The target was a DUF6129 domain-containing protein from Rhodocyclales.

Target sequence: MIEAALLAKVMGQVSSRPQIADDELVRHLRATFPGVHFSVCSDDDMPPKLPAAAGNDYCRLYYVDSGDHCLKLTTDAAAATGLVVALCDQDEP

Starting minibinder sequence: SLRDILRVLKRLQKVVASFPGFGFLLIQLQSSYDVIKREGVDDKELVVRELENMLETSAEQYGSAAARELIRKLRKELEKFKRQN

Computed backbone of the complex, before any changes:
């Protein structure tokens, strides 16, 4: 179960840390929100047919279910155990 | 064996890494590798079933011609693994 308030908090953490390395962001998010699975990648690496759960100029967030040996994308917040933080391209002037 | 399972997971990761735009699928395979290694999962049939489900879902979610080619290559590798003793 991933609450909507968590989505807003995660986006705030991402937007306050521009240029953070992916692995450092994962460590930070896991420390800040214990018990939640986090993965970080580029927005360009996400399946295009799945809608994001939330987003801003810096990232899109996707629900994941990590209950088996495989991560699964889901649109169901009740089934979700974590998030993918898909970082948006920041190379615009 | 656990070693053989981990070896095929690394091979699948290499195939995915050769296709731009599929970094989340790579993350899924890396996560499976880490969990299977940590828990010592040596059940070949279980792992194959989970990977087949992952590939089917990925084909649906990505949907592009590049995705169909990538999934075809991954299924081919998985079929070779299934036929091993």
């Amino acid at each position: 179960m991933i609450e909507a308030a968590l989505l807003a908090k995660v986006m705030g953490q991402v937007s306050s840390r521009p240029q953070i390395a992916d692995d450092e962001l994962v460590r930070h998010l896991r420390a800040t929100f214990p018990g939640v699975h986090f993965s970080v990648c580029s927005d360009d690496d996400m399946p295009p047919k799945l809608p994001a759960a939330a987003g801003n100029d810096y990232c899109r967030l996707y629900y994941v279910d990590s209950g088996d040996h495989c991560l699964k994308l889901t649109t169901d917040a009740a089934a979700a155990t974590g998030l993918v933080v898909a970082l948006c391209d920041q190379d615009e002037p | 064996s656990l070693r053989d399972i981990l070896r095929v997971l690394k091979r699948l990761q290499k195939v995915v890494a050769s296709f731009p735009g599929f970094g989340f699928l790579l993350i899924q395979l890396q996560s499976s590798y880490d969990v299977i290694k940590r828990e010592g999962v040596d059940d070949k049939e279980l792992v194959v079933r989970e990977l087949e489900n992952m590939l089917e879902t990925s084909a649906e979610q990505y949907g592009s011609a590049a995705a169909r080619e990538l999934i075809r290559k991954l299924r081919k590798e998985l079929e070779k693994f299934k036929r091993q003793n």

All structures and changes in binding described here were computed predictions, not laboratory measurements.

## Variant 1: position 62

The first mutation was Y to W at position 62, in the binder's third helix, where the tyrosine lay against target M46 and P47 and hydrogen-bonded to the backbone of D45. It was predicted to be helpful and was carried forward. The tryptophan gave up the hydrogen bond but kept the packing and extended it to target P48, suggesting that a broader ring over this proline-rich loop was worth more than the polar contact.

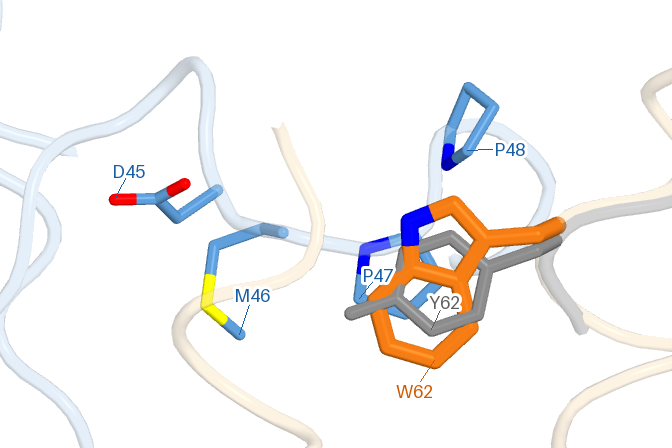
Y to W at position 62, with the old side chain in gray, the new one in orange, and target D45, M46, P47 and P48 in blue. Dashes in these pictures mark polar contacts in a single prediction; the text follows the consensus of the predictions, so the two can differ.

## Variant 2: positions 24 and 35

Two mutations in the second helix followed, F to D at position 24 and V to T at position 35. Binder F24 had nestled among target M46, V64, L71, L73 and V84, sharing a backbone hydrogen bond with D45, while binder V35 touched target H69. The variant was predicted to bind far worse and could not be placed reliably on the target. Putting a charge into a hydrophobic patch was the likeliest cause, although neither mutation was tested alone.

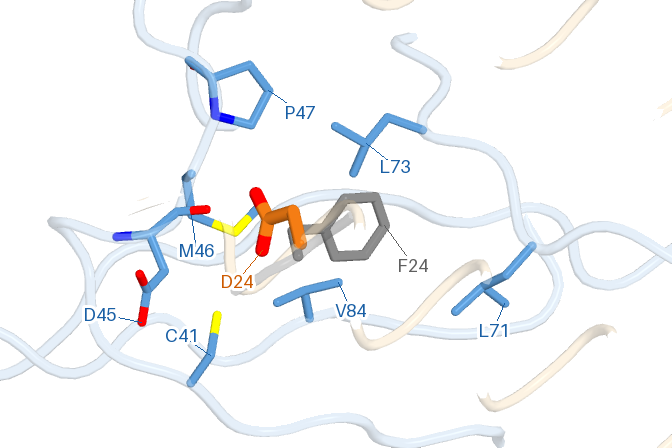
F to D at position 24, overlaid on the earlier design's pose, near target M46, L71, L73 and V84.

## Variant 3: position 60

In the third helix, E to S at position 60 replaced a glutamate that only grazed target K49. This was predicted to be harmful. The serine was just as peripheral, but binder Q61 lost its backbone hydrogen bond with target K49, and binder F24 lost contact with target L71. The effect may have been indirect, since serine favors helices less than glutamate does.

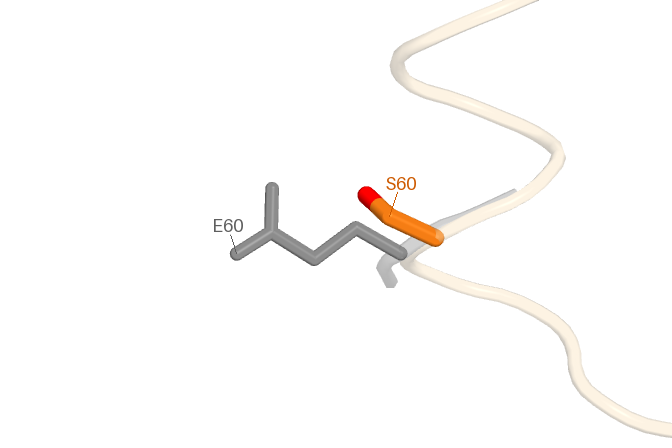
E to S at position 60, with no target residue near enough to be drawn.

## Variant 4: position 31

The mutation S to V at position 31 altered a second-helix residue resting against target L71. It was predicted to be harmless but offered no advantage, so the serine stayed. Valine also touched only L71, and a small hydrophobic group apparently added little without reaching new surface.

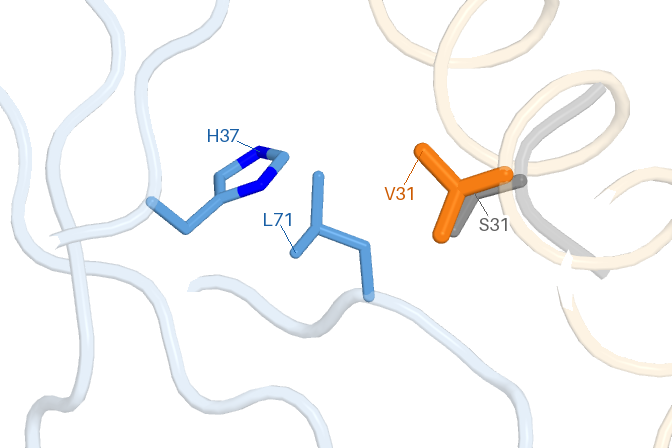
S to V at position 31, beside target H37 and L71.

## Variant 5: position 35

One turn further along, V to Y at position 35 enlarged a side chain that touched target H69. The variant was predicted to bind worse than the best design so far. The tyrosine reached target D68 as well as H69, and binder L46 also met H69. Meanwhile, binder E50 exchanged its hydrogen bond to H69 for a salt bridge with target K72. Despite the added contacts, the bulky ring may have disturbed a better arrangement around the histidine.

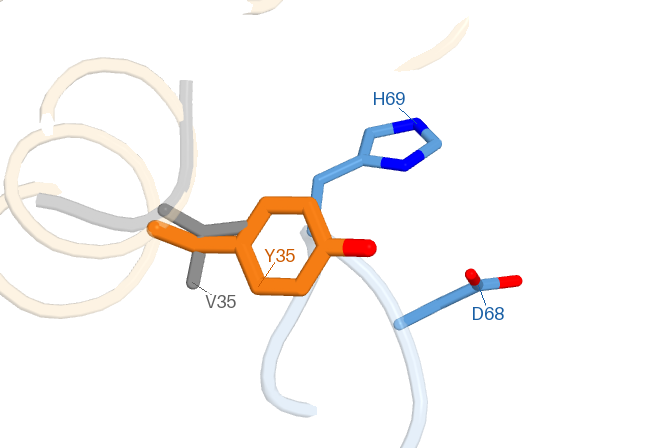
V to Y at position 35, beside target D68 and H69.

## Variant 6: position 23

Early in the second helix, G to Y at position 23 replaced a glycine whose backbone hydrogen-bonded to target D45. The mutation was predicted to be harmful. The tyrosine leaned on D45 without that bond, and binder F24 drew away from target V64 and L71. Binder S32 and L51 newly touched target C70, and binder I36 met target H69, suggesting that the added bulk tilted the binder off the hydrophobic patch.

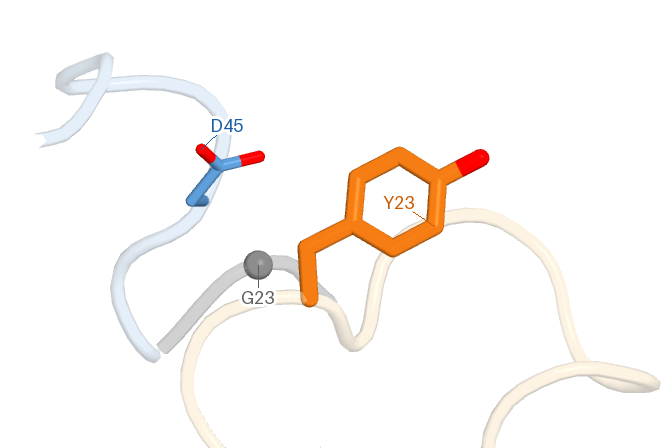
G to Y at position 23, next to target D45.

## Variant 7: position 31

The next mutation was S to Y at position 31, where the serine contacted only target L71. This variant was predicted to bind better and became the best design so far. The tyrosine spread across target H37, S66, H69, C70 and L71 and hydrogen-bonded to the backbone of S66. Its long, flat side chain probably filled a space that neither serine nor valine could span.

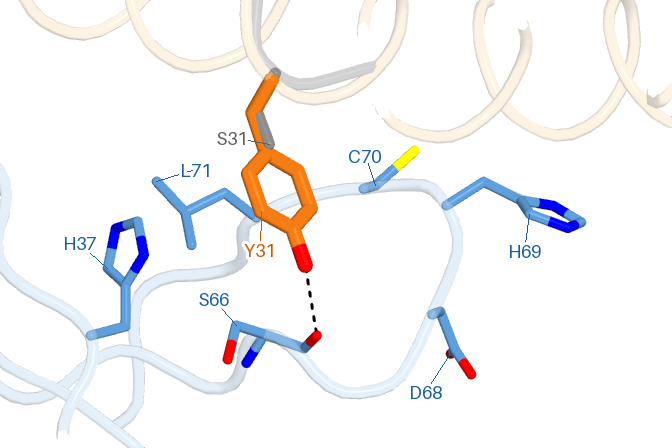
S to Y at position 31, among target H37, S66, H69, C70 and L71.

## Variant 8: positions 27 and 61

This variant paired I to L at position 27, in the second helix, with Q to I at position 61, in the third. Binder I27 had touched target S39 and C41, while binder Q61 lay against target P47 and shared a backbone hydrogen bond with K49. Together they were predicted to be very harmful. The leucine kept only C41 and the new isoleucine only P47. Binder F24 and W62 also lost target L71 and P48, respectively. A β-branched residue at 61 may have displaced the backbone, but the reshaping at 27 could have contributed too.

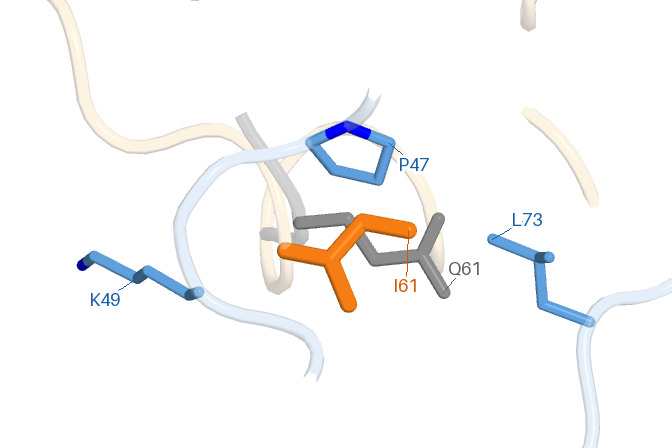
Q to I at position 61, near target P47, K49 and L73.

## Variant 9: positions 60 and 61

Adjacent residues changed together, E to V at position 60 and Q to L at position 61. The glutamate had skimmed target K49, and the glutamine had held P47 and the K49 backbone. Much worse binding was predicted, and no dependable model of the complex emerged. This part of the third helix may favor polar side chains, although there were no contacts to confirm this or to separate the mutations.

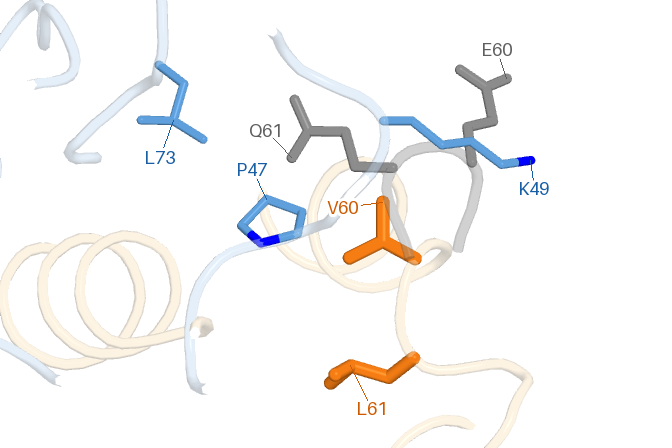
E to V at position 60 and Q to L at position 61, overlaid on the earlier design's pose, near target P47, K49 and L73.

## Variant 10: positions 23 and 31

Here G to Y at position 23 accompanied Y to V at position 31. The glycine had bonded to target D45, and the tyrosine had covered target H37, S66 and H69 to L71. The pair was predicted to bind far worse, and its placement on the target was uncertain. Tyrosine at 23 had already been unfavorable alone, and valine at 31 had only matched serine, so two separate footholds were probably weakened at once.

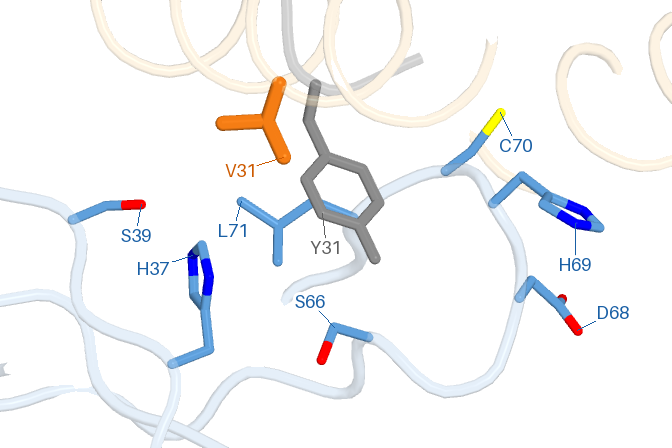
Y to V at position 31, with target H37, S66, H69, C70 and L71.

## Variant 11: position 31

The mutation Y to N at position 31 put a small amide in place of the ring that spanned target H37, S66 and H69 to L71. It was predicted to be harmful. Like serine and valine, asparagine touched only L71, and it was presumably too short to reach the S66 backbone.

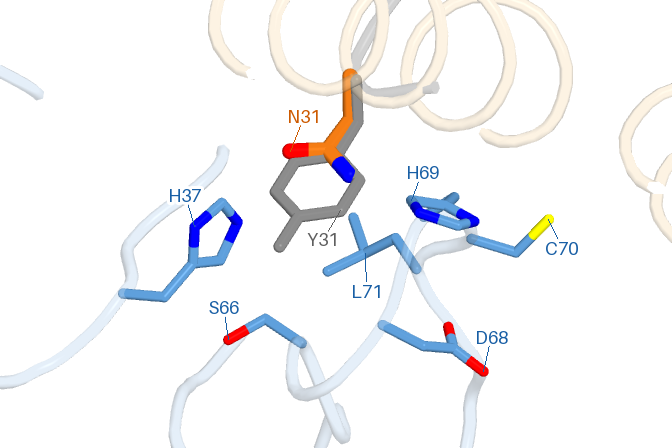
Y to N at position 31, with target H37, S66, H69, C70 and L71.

## Variant 12: position 31

With Y to R at position 31, a long, charged side chain replaced the same ring, which had hydrogen-bonded to target S66. The variant was predicted to bind worse. Arginine retained that bond and the contact with L71 but lost the remaining packing, and binder I27 parted from target S39. The hydrogen bond alone thus seemed insufficient, pointing to the aromatic surface as a large part of tyrosine's value.

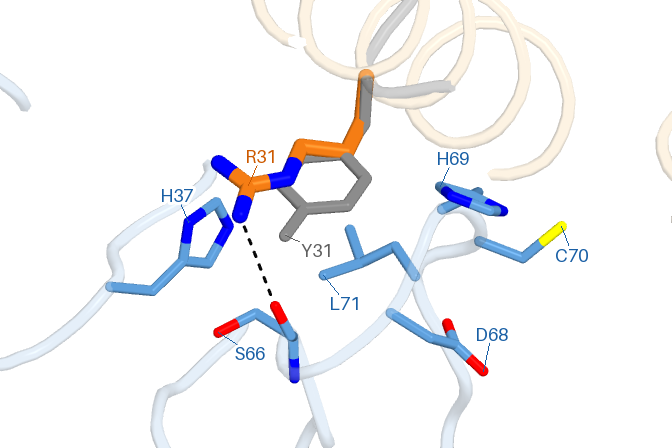
Y to R at position 31, with target H37, S66, H69, C70 and L71.

## Variant 13: positions 24 and 62

This variant combined F to Y at position 24 with the reversion W to Y at position 62. Binder F24 had occupied the hydrophobic patch, and binder W62 had covered target M46, P47 and P48. The combination was predicted to be harmful. Binder Y24 kept its backbone bond and gained target P47 but lost V64 and L71, while binder Y62 regained its bond to target D45 but lay against P47 alone. A hydroxyl may suit the patch poorly, though losing the tryptophan could by itself explain the decline.

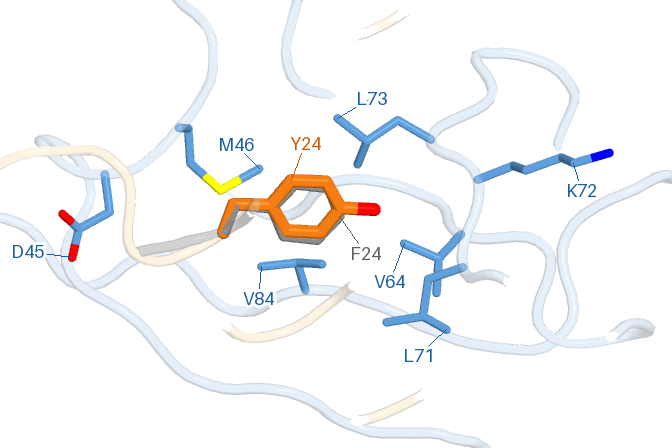
F to Y at position 24, among target M46, V64, L71, L73 and V84.

## Variant 14: positions 32 and 35

In the second helix, S to T at position 32 was paired with V to G at position 35. Both old residues had engaged target H69, the serine through a hydrogen bond to its backbone and the valine through packing. Better binding was predicted, and both mutations entered the best design so far. Threonine kept the bond and also pressed against H69, whereas glycine made only glancing contact with target D68 and H69. Binder I36 took over from binder V41 against the histidine. The extra methyl group, the freed space or both may have seated this target loop more snugly.

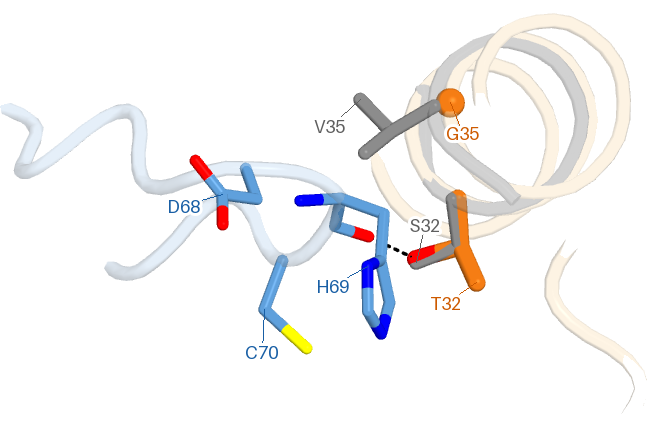
S to T at position 32 and V to G at position 35, beside target D68, H69 and C70.

## Variant 15: positions 28 and 31

On the same helix, Q to L at position 28 came with Y to K at position 31. The glutamine had hydrogen-bonded to the backbone of target L71, and the broadly packed tyrosine by now bonded to the backbones of target S66 and G67. The pair was predicted to be severely harmful. Both new residues rested on L71 without those bonds, binder T32 lost its hold on target H69, and binder F24 left L71. Like charges also approached, binder K31 near target R30 and binder E50 near target D68. Repulsion probably compounded the lost contacts, though each mutation's share remained unresolved.

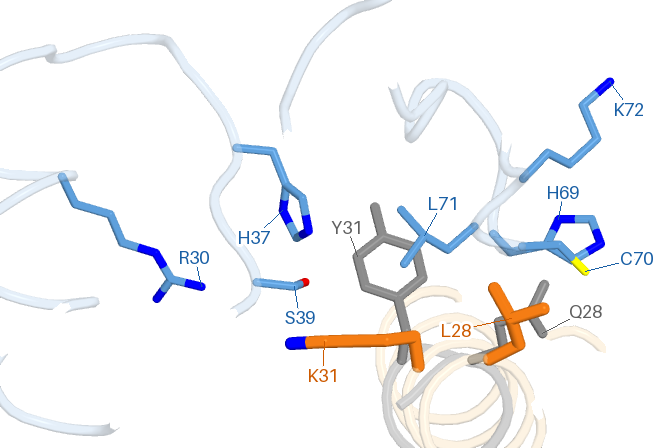
Q to L at position 28 and Y to K at position 31, near target R30, H37, H69 and L71.

## Variant 16: positions 21 and 60

The mutation G to T at position 21, in the loop before the second helix, was joined by E to D at position 60. Both old residues lay at the fringe, the glycine near target D44 and D45 and the glutamate near target K49. The variant was predicted to bind worse. Threonine remained marginal and aspartate made no consistent contact, so the interface offered little explanation.

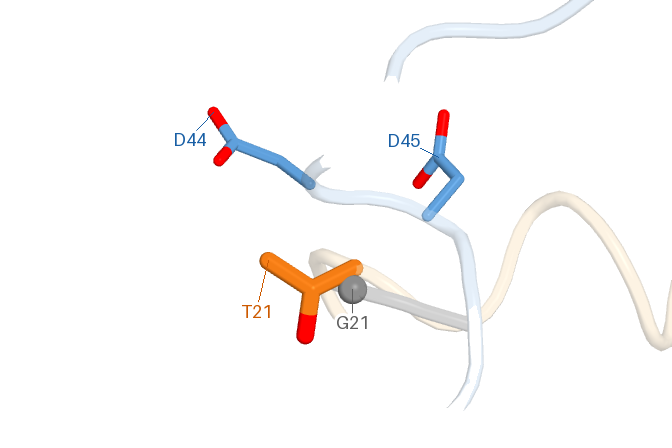
G to T at position 21, near target D44 and D45.

## Variant 17: position 23

The mutation G to K at position 23 introduced a positive charge where the glycine backbone bonded to target D45. It was predicted to be harmful. Lysine kept that bond, touched target C41 and D45, and formed a salt bridge with target D22. However, binder F24 lost its own backbone bond to D45 and its contact with target P47. As with tyrosine, a large side chain here appeared to unsettle the neighboring phenylalanine.

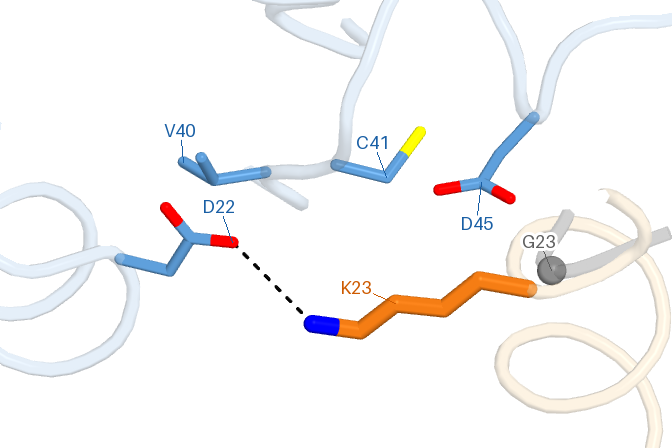
G to K at position 23, with target D22, V40, C41 and D45.

## What the predictions favored

The best design overall was variant 14, which carried S to Y at position 31, S to T at position 32, V to G at position 35 and Y to W at position 62. It was predicted to bind far better than the starting design, and its interface was modelled with confidence.

Final sequence: SLRDILRVLKRLQKVVASFPGFGFLLIQLQYTYDGIKREGVDDKELVVRELENMLETSAEQWGSAAARELIRKLRKELEKFKRQN

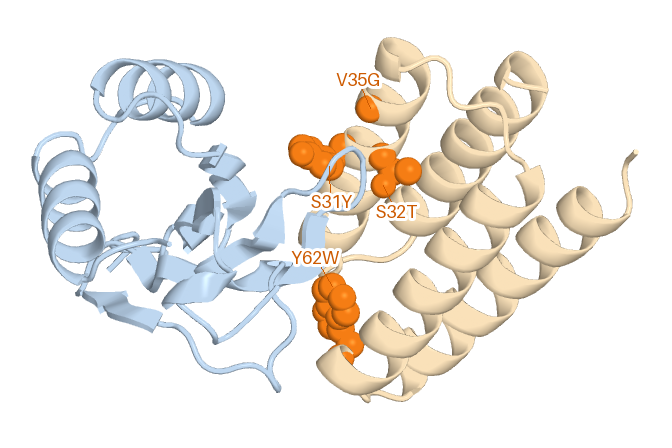
The final complex, with the target in pale blue, the binder in pale orange and the side chains that differ from the start as orange spheres.

The predictions favored a binder anchored by aromatic residues: phenylalanine at 24 in the patch around target M46, L71, L73 and V84, tyrosine at 31 across target H37 and the stretch from S66 to L71, and tryptophan at 62 over target M46 to P48. Around them, binder G23, Q28, T32 and Q61 made hydrogen bonds involving the backbone of one or both chains. Binder I27 covered target C41, and binder I36 and E50 flanked target H69. Glycine at 35 was favored together with threonine at 32.

The predictions disfavored large side chains at 23 or tyrosine at 35, even when these added contacts, as well as non-aromatic replacements for tyrosine at 31. Every variant that altered binder F24, I27, Q28, E60 or Q61 was also predicted to bind worse, although of these only position 60 was tested alone.